The target is a flavodoxin from Vibrio, possibly a single domain of the full protein. The site is a mostly helical surface, bordered by strands and loops, where nonpolar side chains lie among charged ones.

The target sequence is: MSITSLPISDIKNQWLFQHVDVKFPTKESLVGKALYQARLSQAEYRNWSEHKANPVEIFAPDDVYLVDFHRLTVMFSLLQSSWWSDEKEKANVLEFFTQIILSDPCELYVGFIGGKPISAAIVTRSDDTLLVSDFACDHDLISQLNHSIETVRDSFIVDLIERKATTDSADISVYIELM

The starting design, a 72-residue minibinder, is: SEEARIEREKDILESTAEMLYDKLAPHDGSMAEDFAERMRSIIENLEGQERLDRMEELILASIREYIRSANQ

Computed backbone of the complex, before any changes:
Amino acid sequence: MSITSLPISDIKNQWLFQHVDVKFPTKESLVGKALYQARLSQAEYRNWSEHKANPVEIFAPDDVYLVDFHRLTVMFSLLQSSWWSDEKEKANVLEFFTQIILSDPCELYVGFIGGKPISAAIVTRSDDTLLVSDFACDHDLISQLNHSIETVRDSFIVDLIERKATTDSADISVYIELM
Amino acid sequence: SEEARIEREKDILESTAEMLYDKLAPHDGSMAEDFAERMRSIIENLEGQERLDRMEELILASIREYIRSANQ
């Protein structure tokens, strides 16, 4: 069952927006925020247990990276900009995402295939709830795989959930954001 | 190990540079070639942490230039 409003998604969005809701934001970051919000308005949320996924083993254990320092935030931001085809939109969204300062409760992840960065997502934890959101990918590189974007997405999400399962996952509700 | 960390971060920065080049090239070929030449010089002439730092500096400066130029 799809959900259009979810408390943990509000936590992620507030965390993301606070990086540009500052005293002296760049104009470009505010335009990027508006572009992101327009795309976000189409988001749906689903409990992972109800999602009919058919993942495949694409990612080796060392192919999915937690972004734990600022130089990886640029790579994450470049992947996120892939959703916008217009050059000015890409640039403004890039400015928006590069304002991220790494902090709780959100973690950024990048997935690699064949040594190339191909996927990105945000993982948010709040109490007994986990959200995997903001999936992005290199569309050109994925077109060279024998798998759909949805299969790659679901495979990436499975890997991320498994990484978080070292905490008491039996009591954790997992949601995913779909666009 | 410190050597392994530096090599891994170099690989990540090289991948990031390739992604940025792919954004710059259709926007402004002269900007893209200048970035590539400067990046190649850093990779060939520096090593260790200093190389990582200069690669990152160039990437960030080039992103800023790209954003400004794309909004003109």

The binder meets this site with its first and third helices. Every structure and outcome here is a computational prediction, and none comes from an assay. Each variant is built on the current lead and compared with it, beginning with the starting design.

What does the replacement E9V do in the binder's first helix? It scores below the current lead and is dropped. Glutamate rests against target F69 and forms a salt bridge with target R71, whereas valine only grazes F69. Binder D53 also loses its bridge to R71, so the cost may come from a wider rearrangement around that arginine.

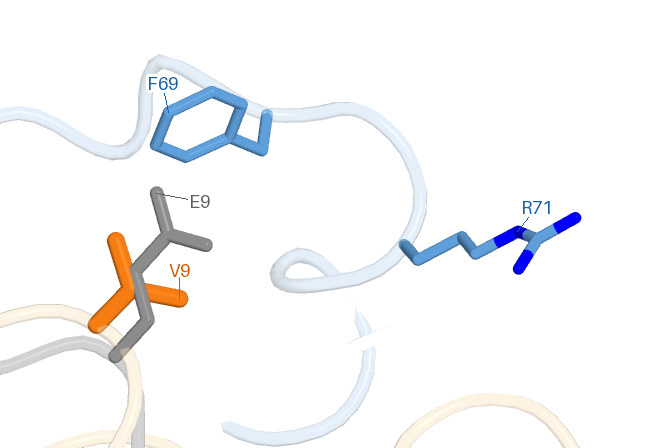
E9V is shown with target F69 and R71, with the old side chain gray, the new one orange and target residues blue. Throughout, dashed lines are the polar contacts of just the one model drawn; the text follows the consensus of the predictions, so the two can differ.

How does N71K fare, near the end of the third helix? It scores far below the current lead. The binder's asparagine lies against target K88 and hydrogen-bonds to target N92. Lysine gives up both for a salt bridge with target E28, apparently a poor exchange.

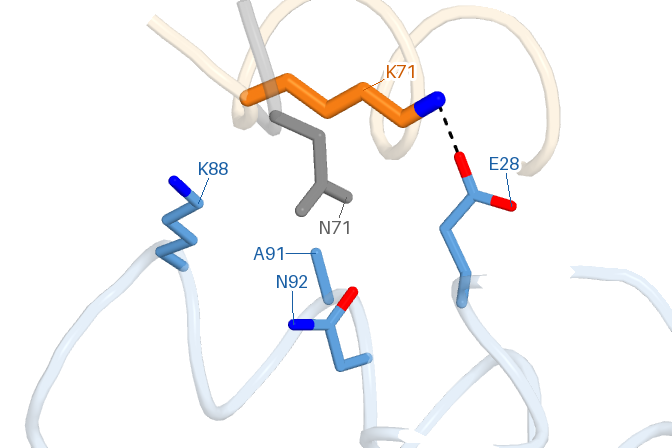
N71K appears with target E28, K88, A91 and N92.

What if N71K comes with K23D in the first helix? The pair also scores far below the current lead. Aspartate removes a positive charge near target K90 but hardly reaches that residue or target L78, while the new lysine again pairs with target E28. Since N71K is so costly alone, the effect of K23D cannot be read.

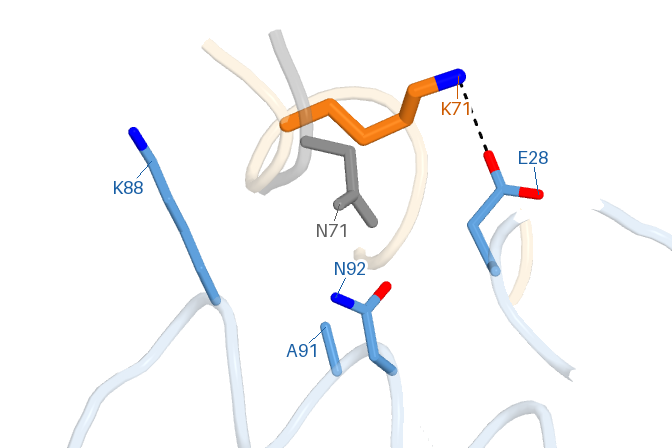
N71K, from the paired variant, is drawn beside target E28, K88, A91 and N92.

Does E56N, in the third helix, make a difference? It scores about level with the current lead and is not kept. Asparagine still leans on target R71 but loses glutamate's salt bridge, which suggests that this particular charge pair is dispensable.

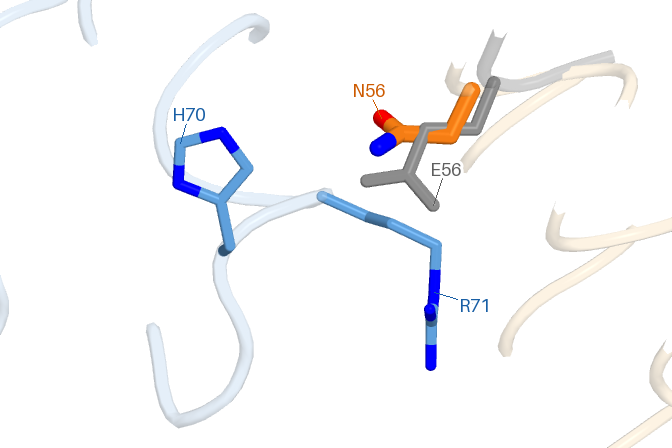
E56N is shown beside target H70 and R71.

What comes of combining E9F and M19L in the first helix? The score is much the same, so the current lead stays. Phenylalanine trades the bridge to target R71 for contact with target L72 as well as F69, and leucine keeps methionine's target partners L78, L79 and P117. Added nonpolar contact may offset the lost bridge, though neither replacement is tested alone.

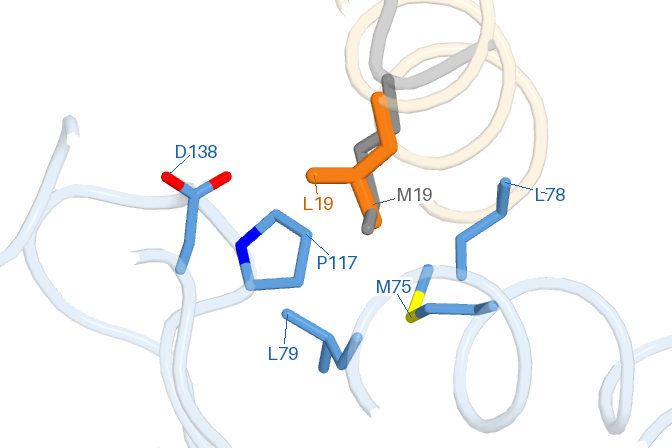
M19L is drawn with target M75, L78, L79, P117 and D138.

What happens with Y66A in the third helix? This variant scores far below the current lead. Tyrosine covers target A91 and L94, and with alanine the model cannot place the binder reliably. There are no new contacts to interpret, but the large ring probably helps anchor this helix.

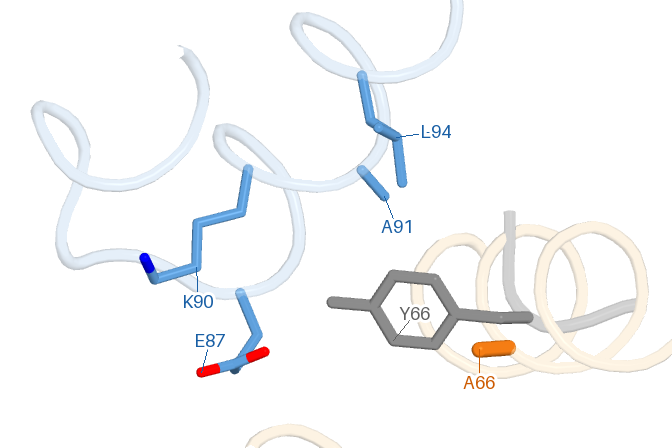
Y66A appears with target E87, K90, A91 and L94.

And Y66I, together with R8F in the first helix? They score below the current lead. Phenylalanine sits against target Y65 as arginine does, but isoleucine finds no lasting contact in place of tyrosine's. Given the alanine result, uncovering target A91 and L94 is the likelier cause.

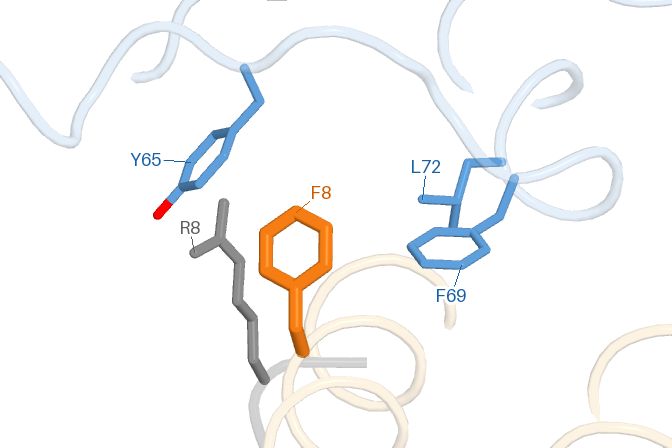
R8F is shown with target Y65, F69 and L72.

Where do T16I and N71Q, one on each contacting helix, leave the design? It scores below the current lead. Binder position 16 shifts from target V74 to M75. Glutamine keeps the hydrogen bond to target N92 but, like lysine, moves from target K88 to E28. A longer side chain may fit poorly there, although either replacement could be responsible.

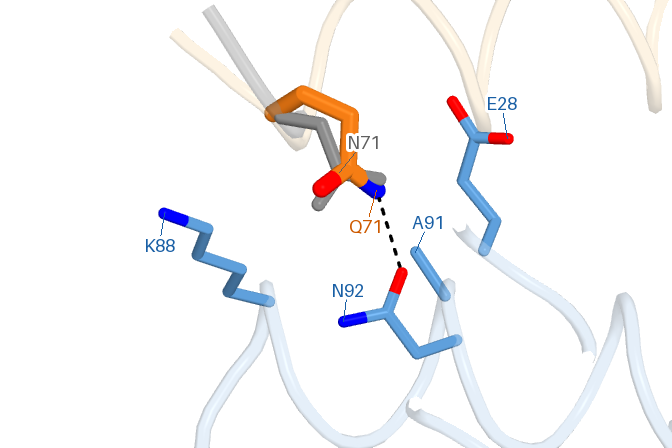
N71Q is drawn among target E28, K88, A91 and N92.

How about K23I alone, in the first helix? It scores above the starting design and becomes the current lead. Lysine touches target L78 but holds its charge near target K90, whereas isoleucine rests against K90 with no repulsion. That relief plausibly explains the gain, and any such benefit from K23D could have been masked by N71K. Binder Y66 also gains a hydrogen bond to the backbone of target E87.

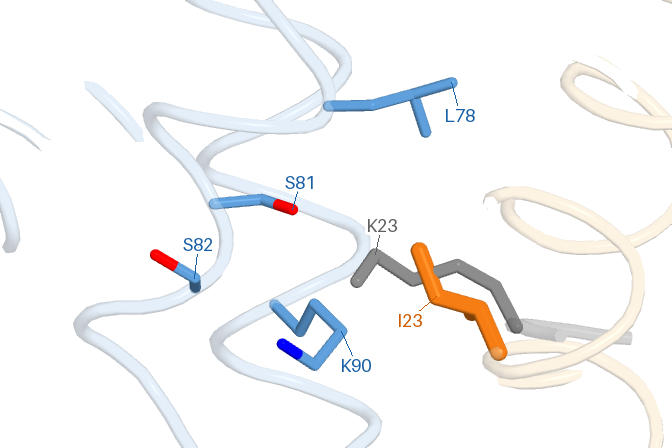
K23I appears with target L78, S81, S82 and K90.

With I23 in place, what do E18Q in the first helix and E56N in the third bring? The variant scores on a par with the current lead, and neither is kept. Binder position 18 loses its salt bridge to target K116, and position 56 loses its bridge to target R71 while staying in contact. Neither bridge seems essential.

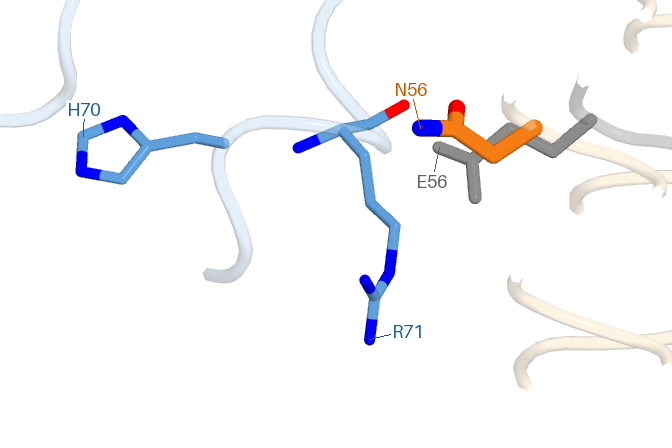
E56N, from the variant with E18Q, is shown with target H70 and R71.

What follows from S15E in the first helix plus I67V in the third? Together they score above the current lead, and both carry forward. Glutamate keeps serine's contact with target P117 and adds a salt bridge to target K116, while the smaller valine retains target E28, A91 and E95. The new bridge is a tempting explanation, but no variant separates the two replacements.

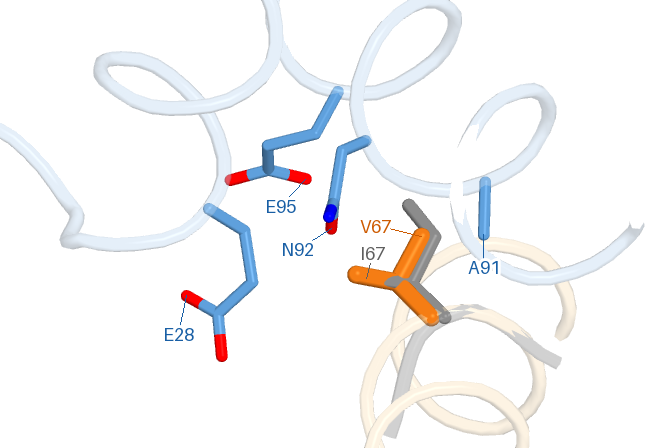
I67V is drawn with target E28, A91, N92 and E95.

How does the middle of the first helix respond to T16Y and L20N? The result scores far below the current lead. Threonine touches target V74, while tyrosine spreads over target R71, L72, V74 and M75 and hydrogen-bonds to the backbone there. Binder position 20 only brushes target L78 either way. These contacts do not explain the fall. Perhaps the ring crowds the interface, or polar asparagine unsettles the binder's own packing.

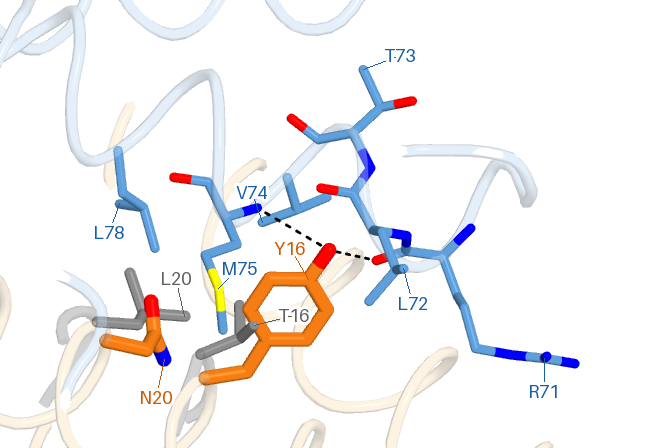
T16Y and L20N appear with target R71, L72, T73, V74, M75 and L78.

What is the effect of Q49E with E56Q, both in the third helix? This variant scores above the current lead and takes its place. Binder position 49 goes from scarcely reaching target R71 to forming a salt bridge with it. Position 56 stays against R71 and swaps its bridge for a hydrogen bond to that residue's backbone, and binder L52 joins the packing. The pair may work by surrounding the arginine more fully.

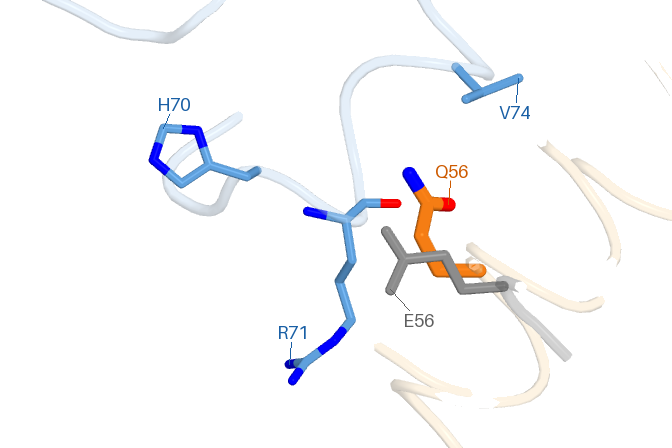
E56Q is shown with target H70, R71 and V74.

Do E9D and E18R, in the first helix, change the standing? They score about even with the current lead and are left behind. The shorter aspartate keeps contact with target L72, losing both the bridge to target R71 and a like-charge approach to target D68. Arginine puts a positive charge beside target K116 in place of a salt bridge, with no evident net cost.

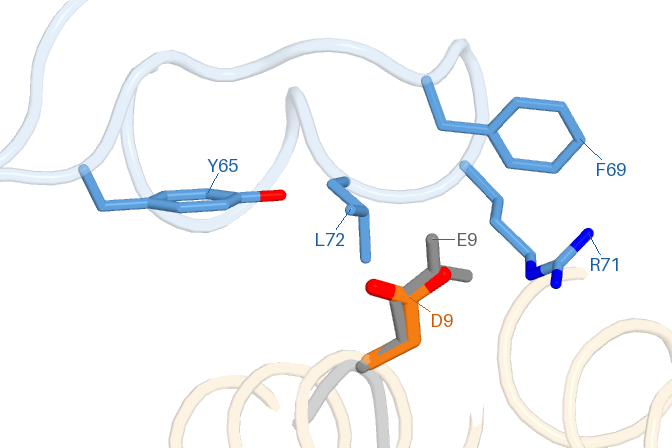
E9D is drawn with target Y65, F69, R71 and L72.

What about two charge reversals, E18K in the first helix and R64E in the third? The score hardly moves, and the current lead stands. Lysine faces target K116 with a like charge where glutamate forms a bridge, and binder position 64 loses its bridge to target E95. These pairs may be exposed enough to water that they contribute little.

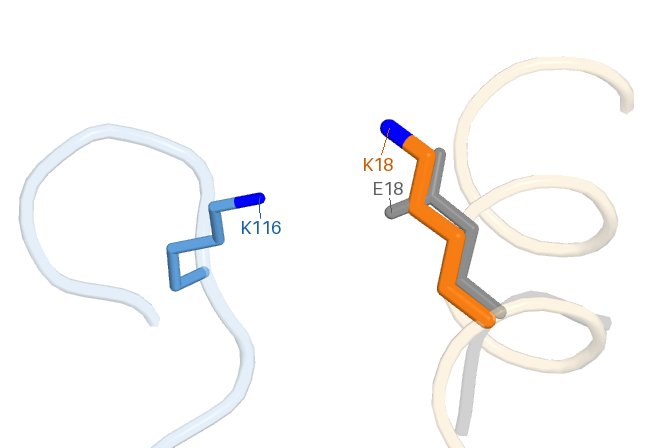
E18K appears beside target K116.

How does Y66F compare, in the third helix? It scores roughly level with the current lead and is not adopted. Tyrosine contacts target E87, A91 and L94, while phenylalanine keeps only A91. Set beside the alanine and isoleucine variants, this suggests that the aromatic ring matters more than its hydroxyl or its contact with L94.

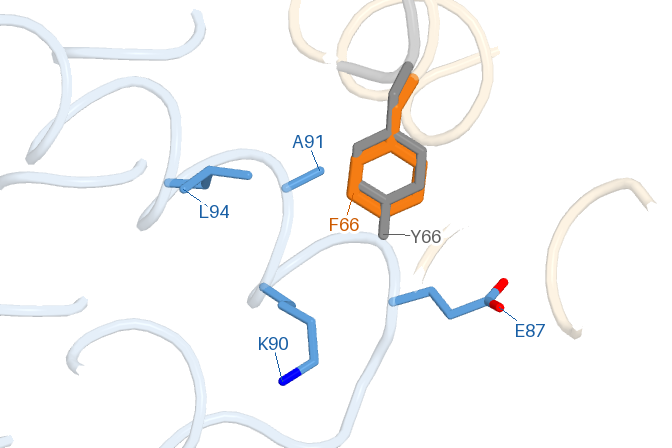
Y66F is shown with target E87, K90, A91 and L94.

The best design overall carries S15E, K23I, Q49E, E56Q and I67V. It scores far above the starting design, and its interface is predicted with confidence.

Its sequence is: SEEARIEREKDILEETAEMLYDILAPHDGSMAEDFAERMRSIIENLEGEERLDRMQELILASIREYVRSANQ

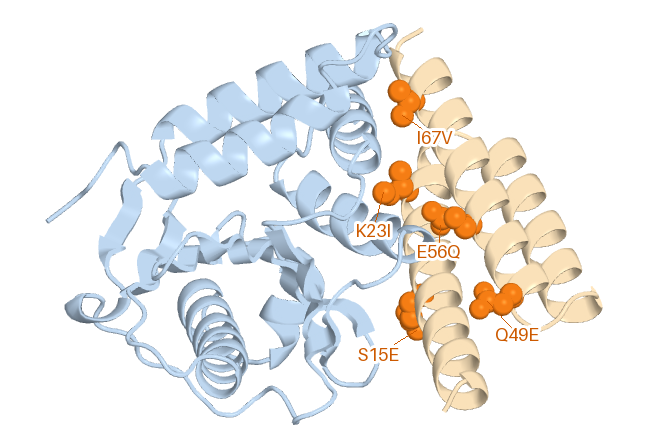
The whole final complex is shown with the target pale blue, the binder pale orange and side chains that differ from the start as orange spheres.

What, then, does this target want from a binder? The predictions favor two helices laid across its nonpolar surface. On the first, binder I12 and M19 cover target Y65, L72, M75, L78, L79 and P117, and uncharged isoleucine is preferred to lysine at position 23, near target K90. On the third, binder I63 and V67 supply nonpolar contact, with an aromatic ring favored at 66, against target A91, and asparagine at 71, beside target K88 and N92.

Around this core, the predictions favor binder E49 with Q56 at target R71, and binder E15, near target K116, together with V67, each supported only as a pair. Charges at binder positions 18 and 64 appear flexible. The choices to avoid for predicted binding are valine at 9, lysine at 71 and loss of the ring at 66, along with the combinations T16Y with L20N and T16I with N71Q.